A binder at this site must cover a cluster of aromatic side chains while accommodating the lysines, arginines and glutamates around them. The site lies on the Bin3-type SAM domain of the mouse 7SK snRNA methylphosphate capping enzyme.

Target sequence: DVRLRVLKPEWFQGRDVLDLGCNVGHLTLSIACKWGPARMVGLDIDPRLIHSARQNIRHYLSEELRLQAQTSEGDPGTEGEEGTITVRKRSCFPASLTASRGPIAAPQVPLDGADTSVFPNNVVFVTGNYVLDRDELVDAQRPEYDVVLCFSLTKWVHLNWGDEGLKRMFRRIYRHLRPGGILVLEPQPWSSYCKRKSLTETIYKNYFRIQLKPEQFSSYLTSPEVGFSSYELVATPNNTSRGFQRPVYLFHKARS

Starting minibinder, 89 residues: SELDAVMAKLRREAAETDDPELKEMLEMMIDLFDDFMKFPEEKVRKSGDPEAARKEKREMEEVMAEHLKNELKTFKEELEEKKRERERQ

Predicted starting complex, target first:
């Protein structure tokens, strides 16, 4: 997944992370498996994608066990490392994975006492719509995460809920982040909005009324209406299909 | 209508241009707007108040025409900037 090349492991180690529009969970699971977040929540509005994401946990679990077996295939005569190979067997993999259905909240501590920061106990997938209906609901949002990821989601939200829905999502993200937290954003470009799949009457009415274009997202997110203190452009992954690259931005919420 | 005139111009330009990026964009715009027009046409056909639906259709066609002109202008400006960057090397 090329998105991993623009992400830094230190953003996630020991942190509470929300992945908006997680799809079938590839990015979510890669981070949860490799970079040690304390809590990883993948959210998507499509329950079929979430079902697939939960199934995909098994694939990442199998690959991790295979890699551990590879490292243990080293010289068996090496004396100092005997304990390291047995460490992964105490996880409650299948029960933990199937029982986690909380809304956006972090997963609960597993009943068998397994370390909740160890994959797969540190990840849960949730079906839900992150776009709130009213400003009062956004104003009530309390901080719960250190990191929010928003990759390739803004176009879909923008077309289905217009400027106002997208603005509510951005404001909710800010309020959902703890002081010192970050938003990692990969917006789709405005030119992609005219490429059609699954056109609906709602999208038809919203499209022609959009005023907040993707090139203005950084200004909006750092404006007083939202409140991020700064942003930076992180490295853009290569897009080999057309030679075109999408920017990825990192937005910072001030510590105070 | 103004939208009909704009769409006719887009179709003519798509047929005549040698620039494959411009041709592809024009064809996408044409396809998108043809698909978008199906919604108000269906609404007029199925509406219990077809005069209100026809009024909404006319208002939306004005919005669509203005949008299309602006988007084409922006795309052509971006395309010219890409050509200048290639020439600068």
């Amino acid at each position: 997944d090329v998105r991993l090349r623009v992400l830094k492991p230190e953003w996630f180690q020991g942190r509470d992370v929300l992945d908006l529009g997680c799809n079938v969970g590839h990015l979510t699971l890669s981070i949860a498996c490799k970079w040690g977040p304390a809590r990883m929540v993948g959210l998507d509005i499509d329950p079929r994608l979430i079902h697939s994401a939960r199934q995909n946990i098994r694939h990442y679990l199998s690959e991790e066990l295979r890699l551990q077996a590879q490292t243990s295939e080293g010289d068996p005569g090496t004396e100092g490392e005997e304990g390291t190979i047995t460490v992964r067997k105490r996880s409650c993999f299948p029960a933990s994975l199937t029982a986690s259905r909380g809304p956006i909240a972090a997963p609960q501590v597993p009943l068998d006492g397994a370390d909740t920061s160890v994959f797969p106990n540190n990840v849960v997938f949730v079906t839900g719509n992150y776009v709130l209906d009213r400003d009062e609901l956004v104003d009530a949002q309390r901080p719960e995460y250190d990191v929010v990821l928003c990759f390739s989601l803004t176009k879909w939200v923008h077309l289905n809920w217009g400027d106002e829905g997208l603005k509510r999502m951005f404001r909710r993200i800010y309020r959902h982040l703890r002081p010192g937290g970050i938003l990692v954003l990969e917006p789709q470009p405005w030119s992609s909005y005219c490429k059609r799949k699954s056109l609906t009457e709602t999208i038809y009415k919203n499209y022609f009324r959009i005023q907040l274009k993707p090139e203005q997202f950084s200004s909006y997110l750092t404006s007083p209406e939202v409140g991020f203190s700064s942003y930076e452009l992180v490295a853009t992954p290569n897009n080999t299909s057309r030679g075109f690259q999408r920017p990825v931005y990192l937005f910072h919420k001030a510590r105070s | 209508s103004e939208l009909d005139a704009v769409m006719a111009k887009l179709r003519r330009e798509a047929a005549e241009t040698d620039d494959p990026e411009l041709k592809e964009m024009l064809e996408m715009m044409i396809d998108l707007f043809d698909d978008f027009m199906k919604f108000p046409e269906e609404k007029v056909r199925k509406s219990g108040d077809p005069e209100a639906a026809r009024k909404e259709k006319r208002e939306m066609e004005e919005v669509m025409a203005e949008h299309l002109k602006n988007e084409l202008k922006t795309f052509k400006e971006e395309l010219e900037e890409k050509k200048r960057e290639r020439e600068r090397q």

Every structure and binding outcome here was predicted from a modeled interface, and none was measured. The binder faced the target with helices 2 and 3. Each design was made from, and compared with, the best so far, called the reference.

H67F replaced a helix 3 histidine that lay against target W190, Y207 and F208 and hydrogen-bonded to Y207. The predicted interface was far more stable. Phenylalanine kept all three partners without the hydrogen bond, suggesting that a nonpolar ring suited these aromatic surroundings better than a polar one. H67F was carried forward.

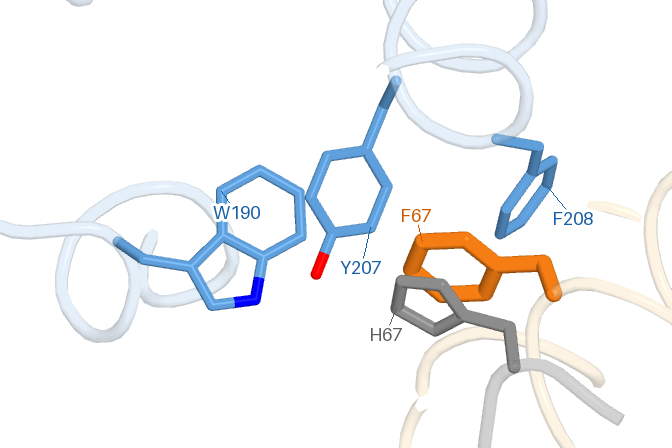
H67F with target W190, Y207 and F208, showing the old side chain in gray, the new in orange and target residues in blue. Each close-up shows one of several predicted models, with close polar atoms joined by dashes; the text goes by what most predictions agree on, which may be fewer bonds.

M60Q changed a helix 3 methionine that rested against target K205 in the reference. By the model's reckoning, this design was a much weaker binder. It could not be placed reliably on the target, so its contacts were unknown. An amide may have been costly to bury where methionine had fitted.

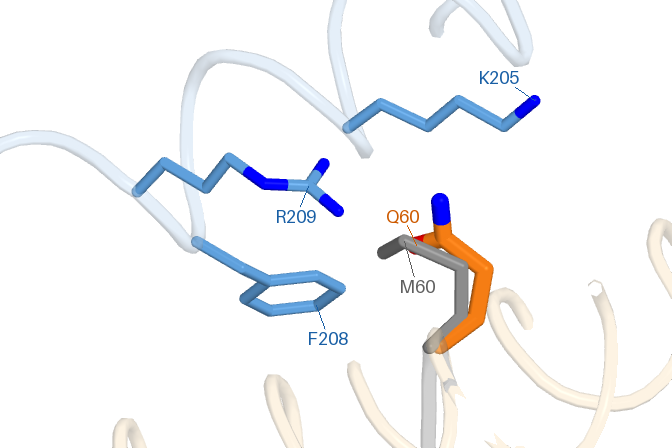
M60Q superimposed on the reference pose, with target K205, F208 and R209.

F67V removed the binder ring that touched target W190, Y207 and F208. Binding was expected to fall sharply. Valine reached only F208 and the binder shifted, probably because a short, branched side chain could not span the cluster.

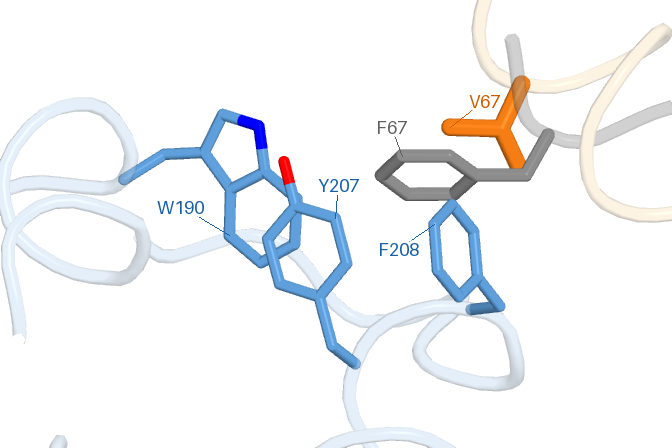
F67V with target W190, Y207 and F208.

M28K put lysine in place of a helix 2 methionine that contacted target C194. The predicted binding outlook was strongly negative, and no dependable bound arrangement emerged. A charge was presumably ill suited to this small nonpolar contact.

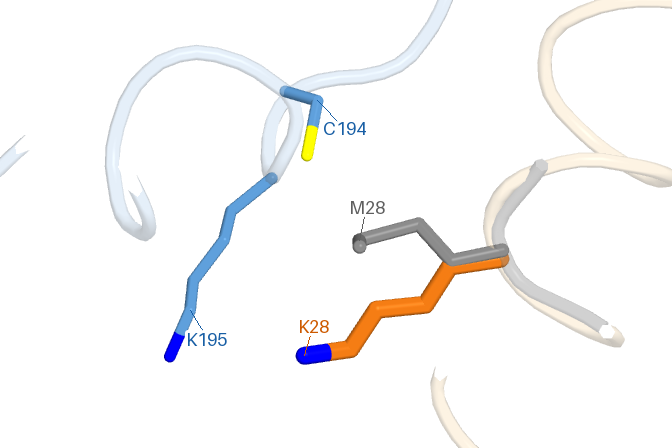
M28K overlaid on the reference pose, with target C194 and K195.

D35L replaced a helix 2 aspartate that touched and hydrogen-bonded to target Y204. The modeled interface was about as stable as before. Leucine met target L199 instead, as did binder F36 and F39, so added nonpolar contact may have offset the lost hydrogen bond. The reference kept D35.

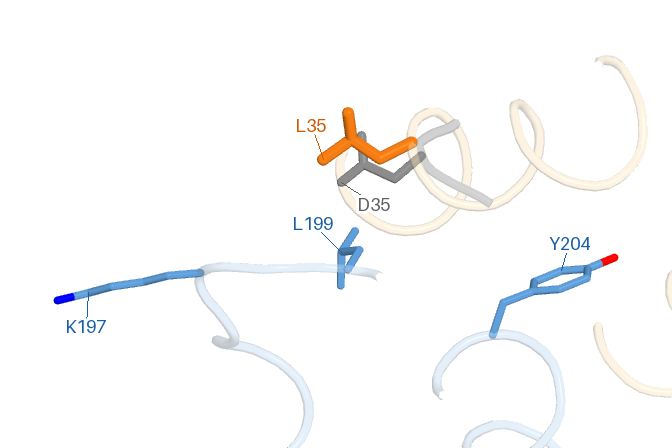
D35L with target K197, L199 and Y204.

F33S altered a helix 2 phenylalanine that had no persistent target contact in the reference. The model rated this design a stronger binder. Serine only grazed target F208, while binder F36 gained a contact with target K205. Removing the ring may have let neighboring residues settle, although the contacts did not clearly explain the gain. F33S joined H67F in the reference.

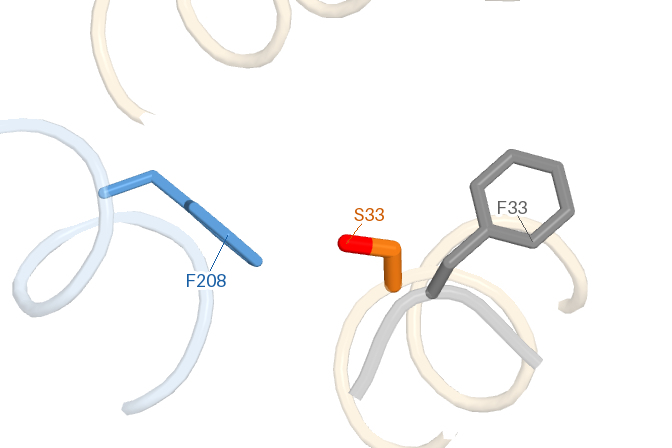
F33S with target F208.

K43Y exchanged a helix 2 lysine that formed a salt bridge with target E201 but also sat near the positive charge of target K205. Binding was expected to fall. Tyrosine made only marginal contact with E201, suggesting that the salt bridge was worth more than any relief from repulsion.

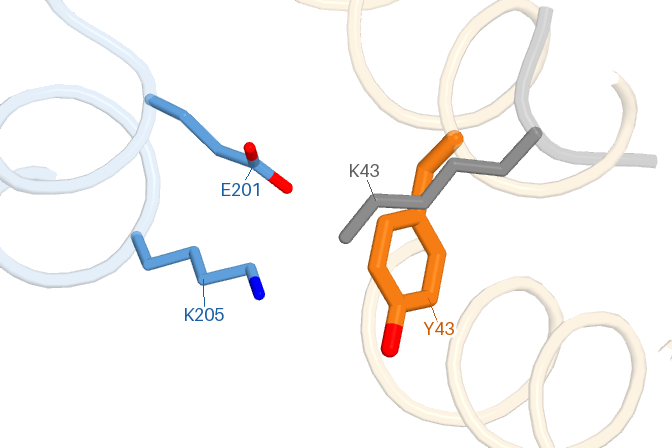
K43Y with target E201 and K205.

F36A shortened a helix 2 side chain that lay against target Y204, K205 and F208. The computed outlook for binding was positive. Alanine still touched Y204 and F208, and binder L32 now reached F208 too. The ring may have crowded a place where a methyl group sufficed. F36A was added to the reference.

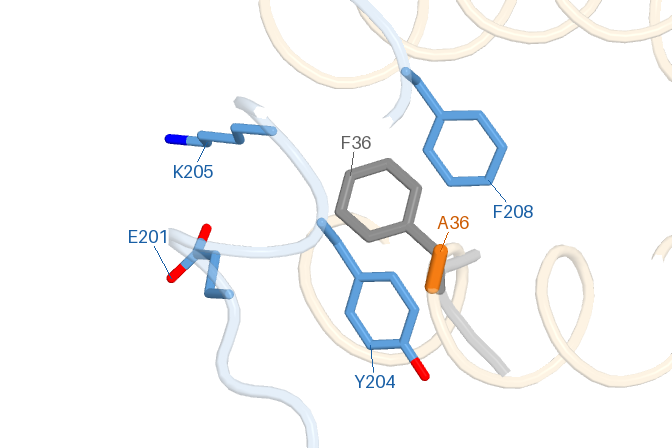
F36A with target E201, Y204, K205 and F208.

M64F introduced a ring at a helix 3 methionine that contacted target F208. The predicted interface was far less stable. Phenylalanine still met F208, but binder M60 lost its contact with that residue, and binder L32 parted from target C194. The rigid ring probably disturbed packing that a flexible chain allowed.

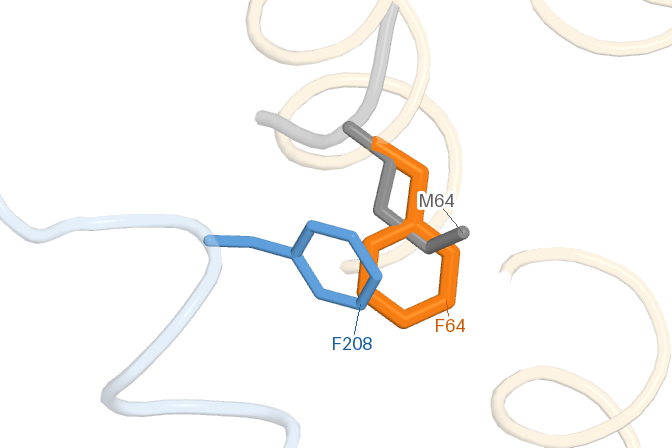
M64F with target F208.

F39N replaced a helix 2 phenylalanine that covered target T200, E201 and Y204. In the model's estimate, the design bound much more weakly. Asparagine held no lasting contact with the target, and was likely too short and polar to cover this surface.

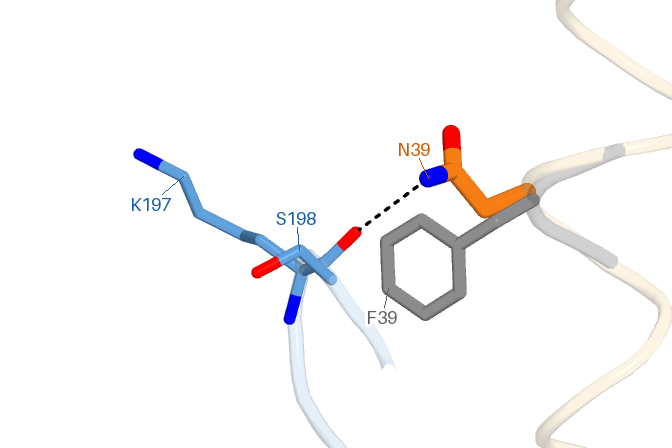
F39N with target K197 and S198, the reference binder superimposed on the new pose.

M64Y substituted tyrosine for the binder methionine beside target F208. The model expected binding to decline. Tyrosine touched F208, as did binder L68, but the same L32 and M60 contacts disappeared as with M64F. This again suggested that a ring here disrupted its neighbors.

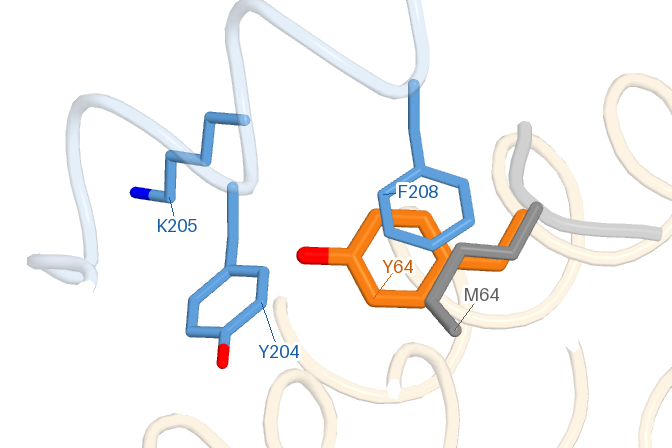
M64Y with target Y204, K205 and F208.

F39L placed leucine where the binder's phenylalanine met target T200, E201 and Y204. The predicted binding outlook was negative. Leucine retained only E201. The setback was smaller than with asparagine, consistent with a nonpolar side chain partly replacing the broad face of the ring.

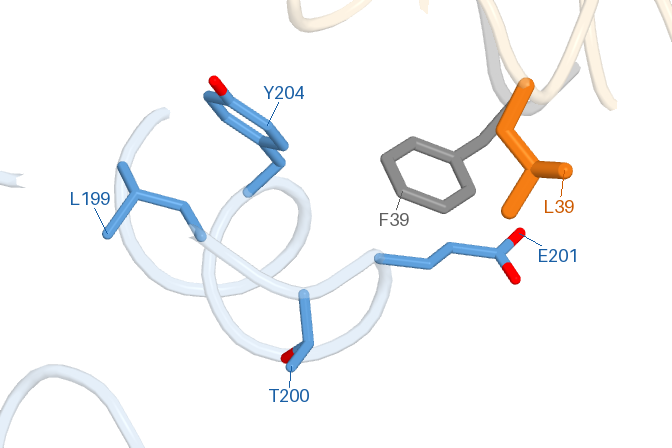
F39L with target L199, T200, E201 and Y204.

F67W enlarged the binder ring that sat against target W190, Y207 and F208. The modeled interface was less stable. Tryptophan kept all three partners, so the contacts offered no clear explanation. Taken with histidine and valine, it suggested a preference for a nonpolar ring of phenylalanine's size.

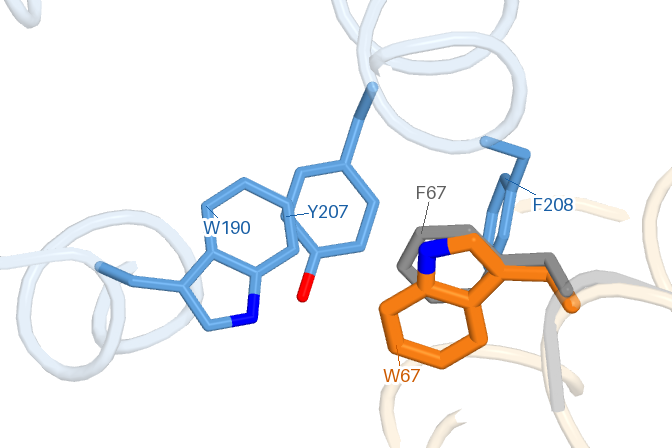
F67W with target W190, Y207 and F208.

M60Q was made again, in a reference whose methionine now touched target Y204, K205 and F208. By the model's reckoning, the design was a far weaker binder. Again it had no reliable placement, plausibly because this position needed a nonpolar side chain in both backgrounds.

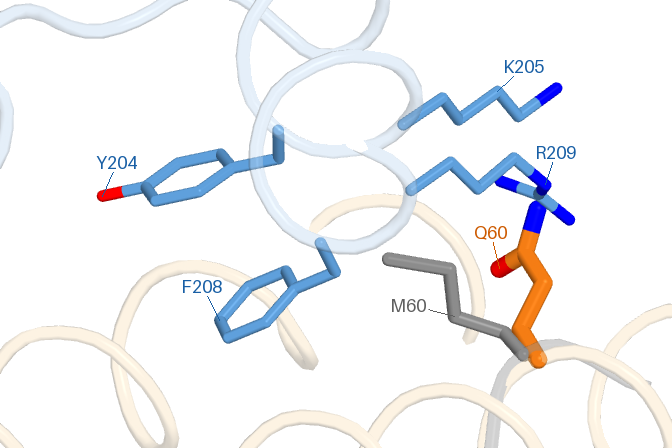
M60Q overlaid on the reference pose, with target Y204, K205, F208 and R209.

The best design overall was H67F+F33S+F36A, which had a confidently modeled interface and was predicted to bind far better than the starting design.

Final sequence: SELDAVMAKLRREAAETDDPELKEMLEMMIDLSDDAMKFPEEKVRKSGDPEAARKEKREMEEVMAEFLKNELKTFKEELEEKKRERERQ

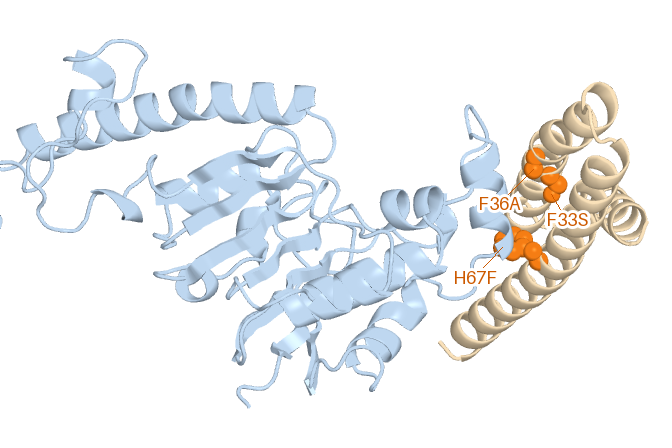
The whole final complex, with the target in pale blue, the binder in pale orange and the side chains changed by H67F+F33S+F36A as orange spheres.

For this target, the predictions favored a fitted nonpolar surface over W190, Y204, Y207 and F208. On the binder, that meant phenylalanine at 67 and 39, flexible methionines at 60 and 64, and M28 against target C194. Small residues did better than phenylalanine at 33 and 36, while position 35 accepted aspartate or leucine. Binder K43 was favored opposite target E201. The final model also paired binder E56 with target K205, and binder E71 with target W190 and K213, though neither position was varied. The predictions argued against polar or charged replacements at 28, 39 and 60, aromatic rings at 43 and 64, a smaller side chain at 39, and either shrinking or enlarging F67.